What a mobilization protein asks of a small helical binder

The target is a mobilization protein from Sphingobacterium, or possibly one domain of it.

Target sequence: MTSDQLRTKAITINFTQEEYDELQKRKENSTCPNMALYLRKRLYSRKIVTTFRNRSQDDILEEISRSRRCLESARAQLAHALTESPERAYLLEITDRIDLEMRKQTSLVKKLLSLWLP

Starting binder sequence: SLEGSRVIRRVARWFRRHPRGARALIDIVGRSPDEAEAFLDFLEERAESPDARRSVRSFKRELRDDPDEGKRALRDFLEALLAQ

Computed backbone of the complex, before any changes:
């Protein structure tokens, strides 16, 4: 990080006297020269990173689930339309494309599970 | 049996650490026999004992014989695992 990056955003946090005294003791027992640096290092080095990583796995699977529901709904609508359509060949081609995408999603889920559950 | 297997204990631990992802996975698996079979393939590949592999194959056989009941049975198993 170059010195060109300026810290321009601030947060005001109020502490009780007891909380502040405890933070002062912890800062004094560290190599940090000031409280702002100490707090930034503690925030970025904590378990928050683990929680964010866990949410990412959840978010990925939830998005795949939503996408799968949409694809299956579209496929069902096409299956219904095929019974009466003069455009049958075209609708079958679209159905084949949807089936391909669902197979890609199945493969992706297997790869993700292999990564997360080796 | 599959319920006592090492692979299922690892899945259960993952479920506890990722409850929203576990719910999403159960939804994916329960929507179609193809997704259910893919998950069973994943389990079979990682099953550590002949008994665990036999249990997975039994699920796969049920899924082929009656796809709607088979995917419901698998969904119920995973729901019970999530509830632990």
């Amino acid at each position: 990080m170059t010195s060109d990056q300026l810290r321009t955003k601030a947060i005001t946090i109020n502490f009780t006297q007891e909380e502040y005294d405890e933070l002062q003791k912890r800062k004094e027992n560290s190599t940090c020269p000031n409280m702002a640096l100490y707090l930034r290092k503690r925030l970025y080095s904590r378990k928050i990173v683990t929680t964010f990583r866990n949410r990412s796995q959840d978010d990925i699977l939830e998005e795949i689930s939503r996408s799968r529901r949409c694809l299956e709904s579209a496929r069902a609508q096409l299956a219904h339309a095929l019974t009466e359509s003069p455009e049958r060949a075209y609708l079958l081609e679209i159905t084949d494309r949807i089936d391909l995408e669902m197979r890609k999603q199945t493969s992706l889920v297997k790869k993700l599970l292999s990564l997360w559950l080796p | 049996s599959l319920e006592g297997s090492r692979v299922i204990r690892r899945v259960a631990r993952w479920f506890r650490r990722h409850p929203r992802g576990a719910r999403a996975l159960i939804d994916i698996v329960g929507r179609s026999p193809d997704e259910a079979e893919a998950f069973l393939d994943f389990l079979e590949e990682r099953a550590e004992s002949p008994d665990a592999r036999r249990s997975v194959r039994s699920f796969k056989r049920e899924l082929r014989d009656d796809p709607d009941e088979g995917k419901r049975a698998l969904r119920d198993f995973l729901e019970a695992l999530l509830a632990q």

Every structure and every change in binding described here is a computer prediction, and none has been checked by experiment.

What happens if three interface residues change together, A24R + L25V + E35R? In the starting design, A24 and L25 sit on the binder's helix 2, with A24 against the target's L61 and E62 and L25 against its L113. E35, on helix 3, forms a salt bridge with the target's R68 and a hydrogen bond with T106. The trio ranks far worse, and the starting design remains the best design so far. The model cannot place this variant with confidence, so there are no new contacts to read. One likely problem is that R35 would bring positive charge towards R68, but the three swaps can't be separated.

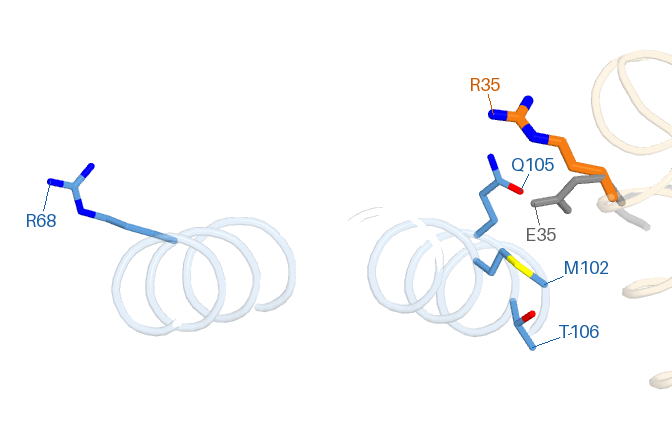
Close-up of E35R near target residues R68, M102, Q105 and T106, with the old side chain gray, the new one orange and the target blue. Throughout, dashed lines are the polar contacts of just the one model drawn; some don't hold up in repeat predictions, and the text doesn't count them.

Does it matter if K71 loses its charge? K71 lies on helix 5 of the binder and has no steady contact with the target; the swap is K71A. It is predicted to be harmless, ranking level with the starting design, which stays in place. A71 doesn't reach the target either, which probably explains the lack of effect.

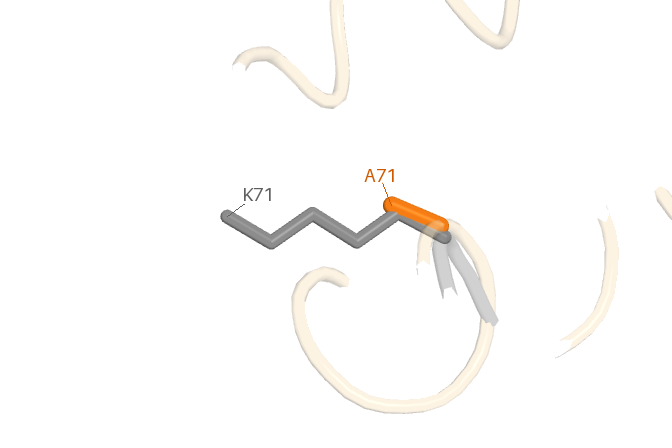
Close-up of K71A, with no target residue near enough to be drawn.

How does the interface take W14K + H18N + E35Y? W14, on helix 1, hydrogen-bonds to the target's Q57 and rests on L61, W116 and L117. H18, in the loop that follows, hydrogen-bonds to N54 and Q57, while E35 holds R68 and T106 as before. This trio ranks worse, so the best design so far is unchanged. K14 keeps only W116, and N18 keeps only D58. Y35 does well for contacts, reaching R68, Q105, T106 and V109, and D34 gains a salt bridge with R68. The lost contacts around W14 and H18 may outweigh those gains, though the swaps were not tested apart.

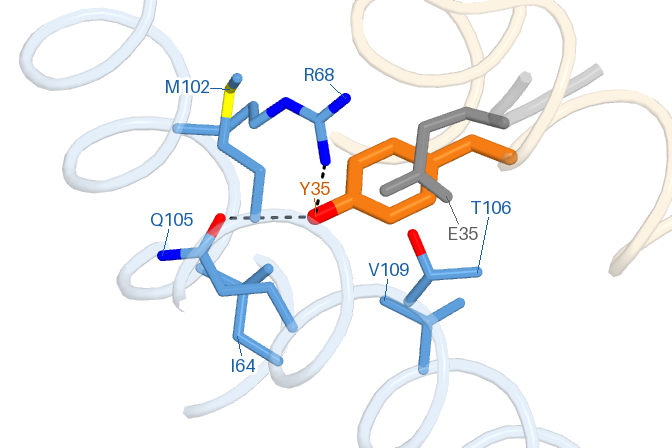
Close-up of E35Y near target residues I64, R68, M102, Q105, T106 and V109.

What is R46 worth? It sits at the end of helix 3, where its side chain hydrogen-bonds to the target's S114 and to the backbone of L117. The swap R46A removes nearly all of that side chain. It ranks far worse, and the starting design is kept. No reliable placement comes out of the model, but alanine cannot make either hydrogen bond through its side chain, which is the likely reason.

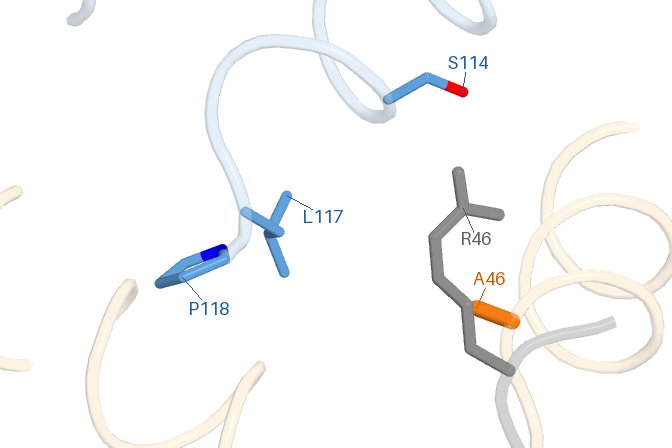
Close-up of R46A near target residues S114, L117 and P118.

Could polar or larger side chains do better in A24N + S32Y + R46N? A24 lies against the target's L61 and E62, S32 only grazes R68 and E72 from its loop, and R46 has the two hydrogen bonds just described. This combination is expected to hurt badly, and nothing is carried forward. Again the predicted pose is too uncertain to interpret. Since R46A alone also ranks far worse, losing R46 may account for much of the drop, but the shares of A24N and S32Y remain unknown.

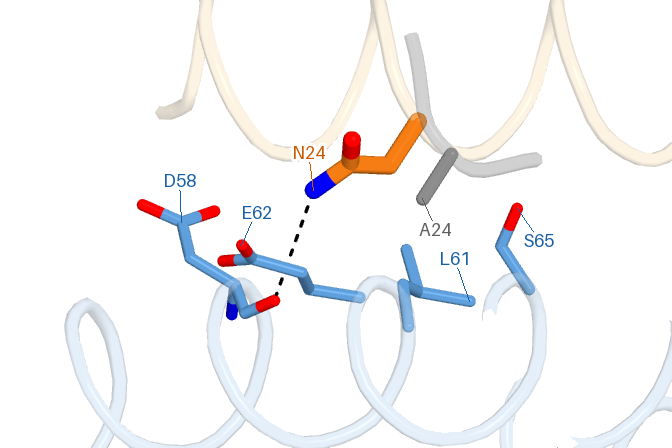
Close-up of A24N near target residues D58, L61, E62 and S65.

What does one extra carbon do at position 34? D34, near the start of helix 3, has no steady contact with the target, and D34E lengthens the side chain while keeping its negative charge. The result is about level with the starting design, which stays the best so far. E34 finds no steady partner here either, so the small effect fits the contacts.

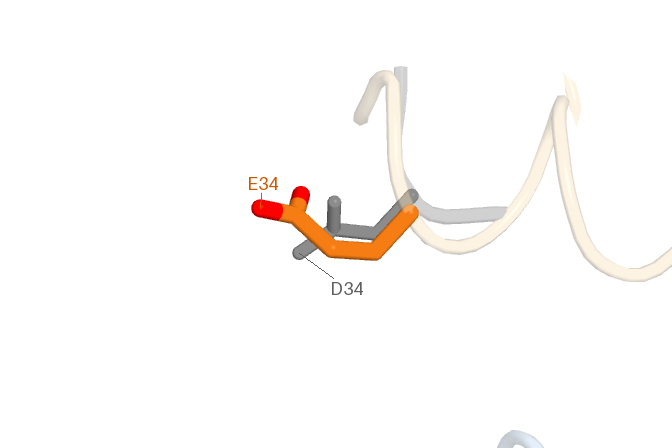
Close-up of D34E, with no target residue near enough to be drawn.

And if a charge is reversed far from the interface? D68 is on helix 5 of the binder, away from the target, and D68R turns its negative charge positive. The ranking hardly moves, and the swap is not kept. R68 of the binder, like the aspartate before it, makes no steady contact, so it probably sits too far away to matter.

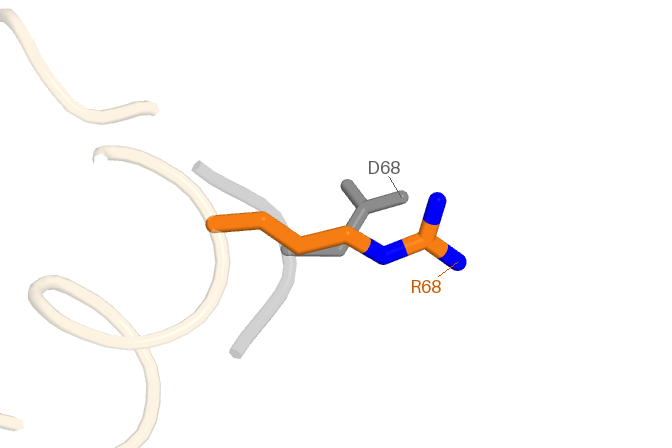
Close-up of D68R, with no target residue near enough to be drawn.

Can another aromatic ring stand in for W14? That tryptophan hydrogen-bonds to the target's Q57 and covers L61, W116 and L117. W14F keeps an aromatic side chain, but a smaller one that cannot hydrogen-bond as tryptophan does. It ranks worse, leaving the starting design in front. The variant has no trustworthy pose, so its contacts are unknown; the lost size and the lost hydrogen bond are both plausible causes.

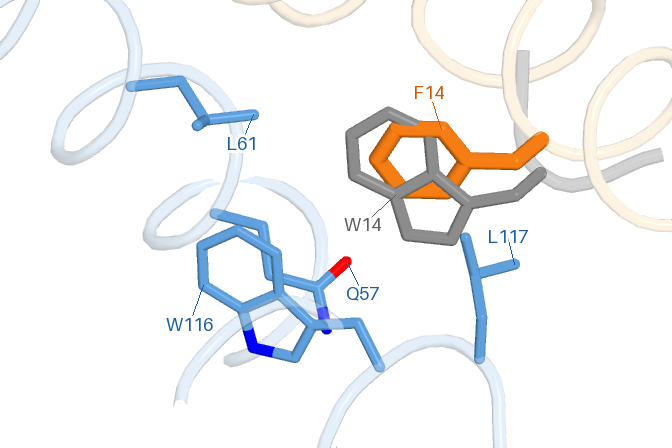
Close-up of W14F near target residues Q57, L61, W116 and L117.

What if W14 becomes polar while two neighbours on the interface shrink, as in W14N + I28T + E35T? W14 has the contacts just named, I28 on helix 2 rests on the target's I64 and S65, and E35 holds R68 and T106. The trio comes out about even with the starting design, which is retained. N14 hydrogen-bonds to the backbone of W116 and touches L117, while T28 and T35 make only slight contact. F15 and H18 of the binder pick up W116, and V11 picks up L117. These contacts don't clearly explain why the three swaps together cost so little.

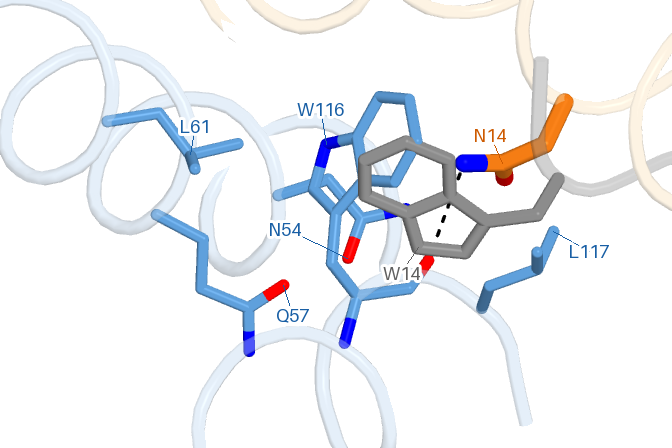
Close-up of W14N near target residues N54, Q57, L61, W116 and L117.

How about R10W + R20Y + F39D? The side chain of R10, on helix 1, hydrogen-bonds to the backbone of the target's P118. R20, on helix 2, forms salt bridges with D58, D59 and E62, and F39, on helix 3, rests on L113. This round ranks far worse, and the best design so far stands. There is no dependable pose to examine. The trio gives up R20's positive charge beside three acidic residues and puts a charged D39 by greasy L113, either of which could hurt; the round doesn't say which matters more.

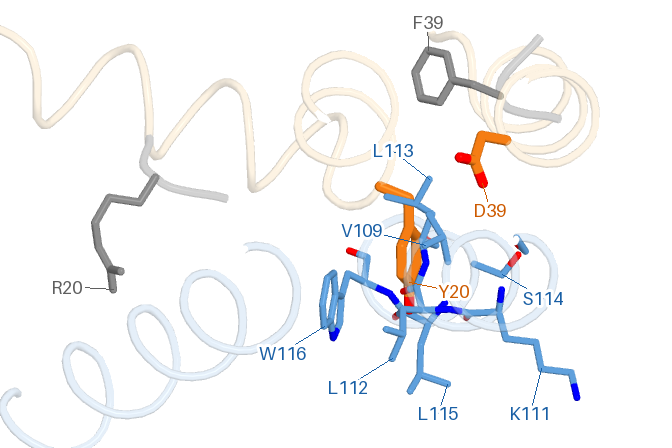
Close-up of R20Y and F39D, laid onto the earlier design's pose, near target residues including V109, L113, S114 and W116.

What does I28M + D34E + K71A do? I28 touches the target's I64 and S65, whereas D34 and K71 make no steady contact. The trio ranks far better and becomes the best design so far, so M28, E34 and A71 are all carried forward. M28 keeps I64 and S65 and adds R68, E34 now touches R103, and A71 still touches nothing. D34E and K71A each made little difference alone, so the longer, flexible methionine is the likeliest source of the gain. I28M was never tried by itself, however, and the swaps may work together.

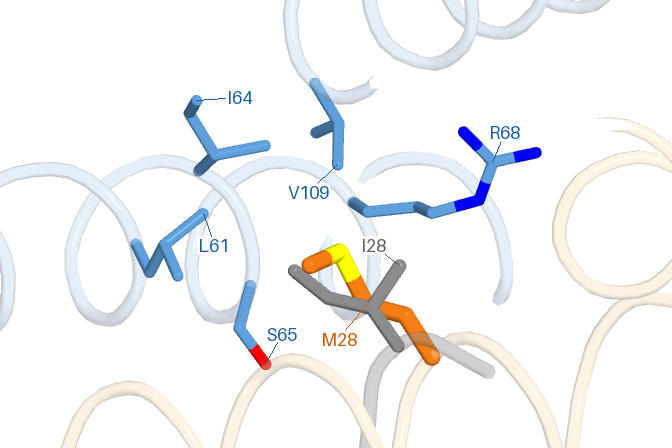
Close-up of I28M near target residues L61, I64, S65, R68 and V109.

Is P19 replaceable? It opens helix 2 and only brushes the target's D58; the swap is P19N. It is predicted to be very harmful, and the best design so far keeps its proline. The model offers no confident placement. So slight a contact doesn't explain so large a drop, but proline is rigid, and P19 may help to hold the binder's own shape.

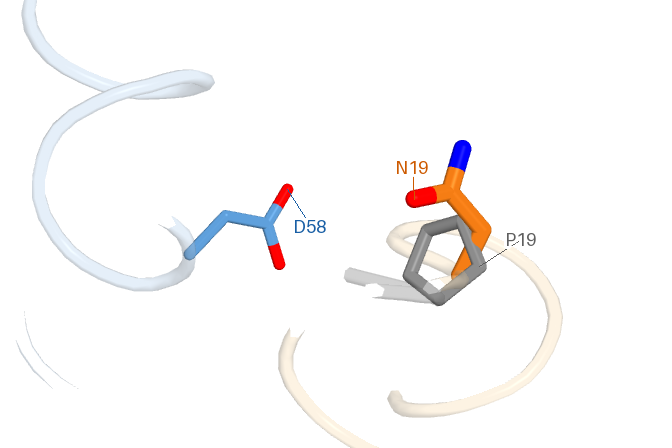
Close-up of P19N, laid onto the earlier design's pose, near target residue D58.

Will gentler changes pass in R10K + R20K + S32A? In the current best, R10 hydrogen-bonds to the backbone of the target's L117 and P118, R20 has salt bridges with D58, D59 and E62, and S32 hydrogen-bonds to R68. The trio ranks worse and is set aside. K10 keeps only the bond to P118, K20 still touches D58 and E62 but loses the salt bridges, and A32 merely grazes R68 and E72. Lysine keeps the positive charge but has fewer groups for hydrogen bonding than arginine, which may be part of the cost.

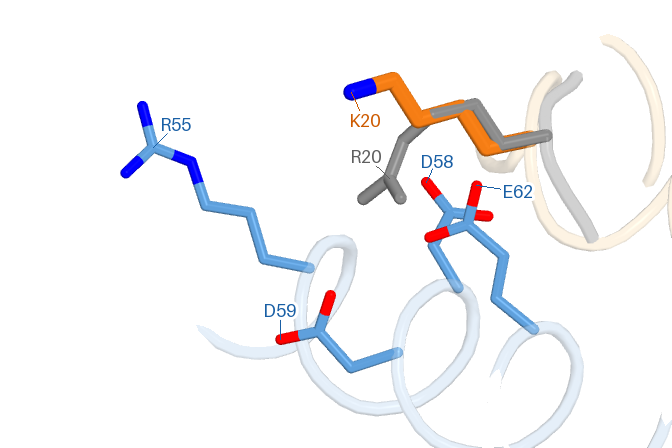
Close-up of R20K near target residues R55, D58, D59 and E62.

What does F39 contribute by itself? This phenylalanine, in helix 3, rests on the target's L113, and the swap is F39P. It is expected to hurt, so F39 stays. P39 scarcely meets L113, and L25 loses that leucine as well, while A38 gains V109 and K110. Proline is smaller than phenylalanine and fits poorly inside a helix, so either property could be to blame.

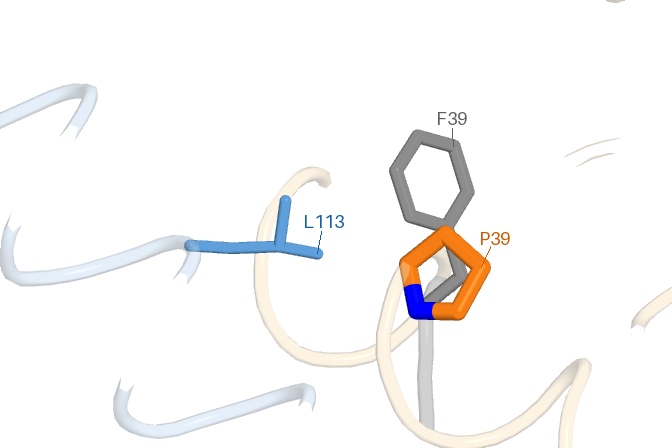
Close-up of F39P near target residue L113.

Does the charge near the binder's first residues count? E3 sits in a loop with no steady contact to the target, and E3R reverses its charge. The predicted ranking stays about the same, and the swap is not adopted. R3 finds no steady partner on the target, in keeping with a position outside the interface.

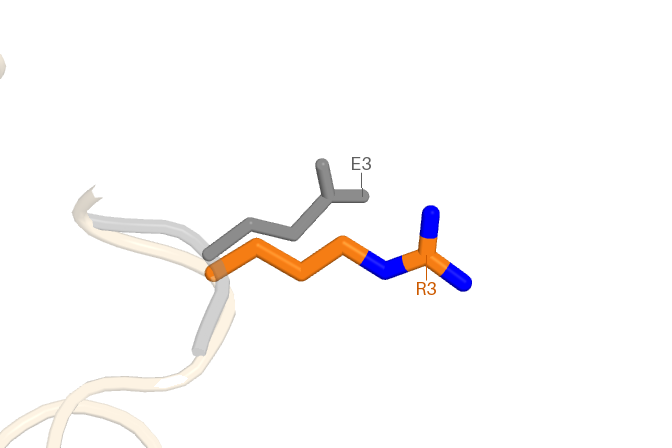
Close-up of E3R, with no target residue near enough to be drawn.

What about a longer acid at position 51? D51, on helix 4, doesn't steadily touch the target, and D51E keeps its charge. This, too, is predicted to be harmless, and D51 is kept. E51 remains out of contact, so there is little reason to expect an effect.

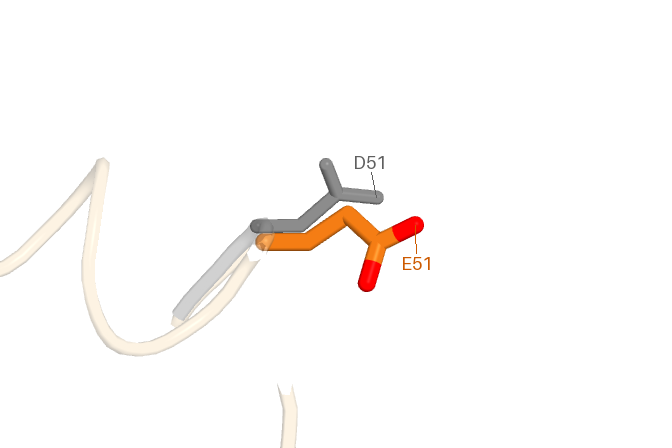
Close-up of D51E, with no target residue near enough to be drawn.

Can E35 give up its charge now that E34 is beside it? E35 has a salt bridge with the target's R68, a hydrogen bond with T106 and contact with V109. The swap is E35M, alone. It ranks better and becomes the best design so far. M35 lies against R68, T106 and V109, while E34 takes up both the salt bridge with R68 and the hydrogen bond with T106. The gain probably comes from adding greasy contact without losing the acidic partner for R68.

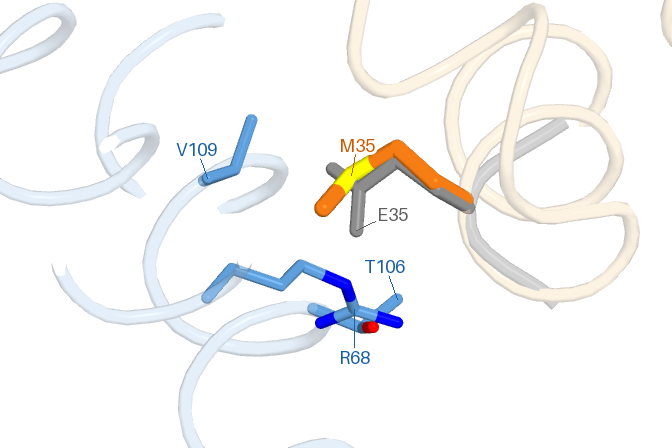
Close-up of E35M near target residues R68, T106 and V109.

What follows from S32R + E45K + R46M? S32 hydrogen-bonds to the target's R68, E45 on helix 3 has a salt bridge with K110, and R46 hydrogen-bonds to S114 and to the backbone of L117. The set ranks worse, and the best design so far is unchanged. R32 touches E72 but sits close to R68 and R75, K45 has no steady contact, and M46 touches only P118. D41 picks up a salt bridge with K110, but E34 loses its bonds to R68 and T106. Adding positive charge near a positive part of the target is a likely fault, although R46M may do as much harm.

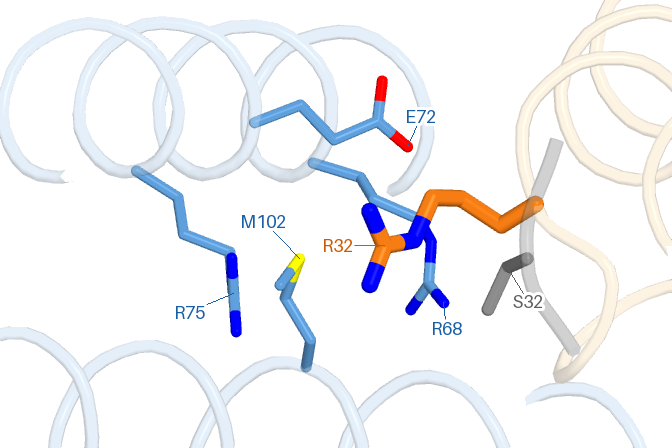
Close-up of S32R near target residues R68, E72, R75 and M102.

The overall best is therefore the starting design with I28M + D34E + E35M + K71A, and it is predicted to rank far better than the start.

Final binder sequence: SLEGSRVIRRVARWFRRHPRGARALIDMVGRSPEMAEAFLDFLEERAESPDARRSVRSFKRELRDDPDEGARALRDFLEALLAQ

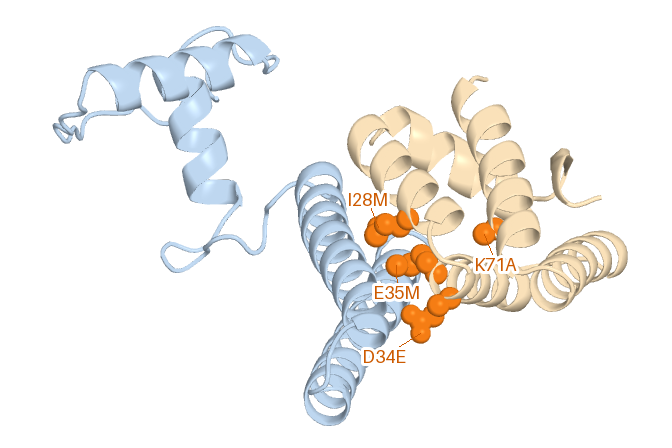
The whole final complex, with the target pale blue, the binder pale orange and the side chains that differ from the start shown as orange spheres.

What does this target want from a binder? The predictions favor a surface that matches both its charges and its greasy patches. At position 46 they favor arginine, which reaches S114 and the backbone of L117: alanine alone ranks far worse, and asparagine and methionine fall in mixed rounds. At position 39 they favor a large greasy side chain against L113. Proline there ranks worse alone, and aspartate was in a trio that did far worse.

Near D58, D59 and E62, arginine at position 20 looks best, and R10 seems worth keeping for the backbone at the target's end, though both were changed only in groups. Near R68, the favored pattern is an acid at 34 beside methionine at 35, with methionine at 28 probably helping too. Adding positive charge around R68 or K110 is best avoided, a caution that rests on combined swaps.

Some positions call for more care. Tryptophan at 14 beats phenylalanine, yet asparagine there is tolerated alongside two other swaps, so its importance is unsettled. A24 is best left small, since both larger replacements sat in rounds that ranked far worse. P19 should stay even though it hardly meets the target. Positions 3, 51, 68 and 71 have no steady contact and seem free to vary, at least for the single swaps tried, so effort is better spent on the residues that face the target.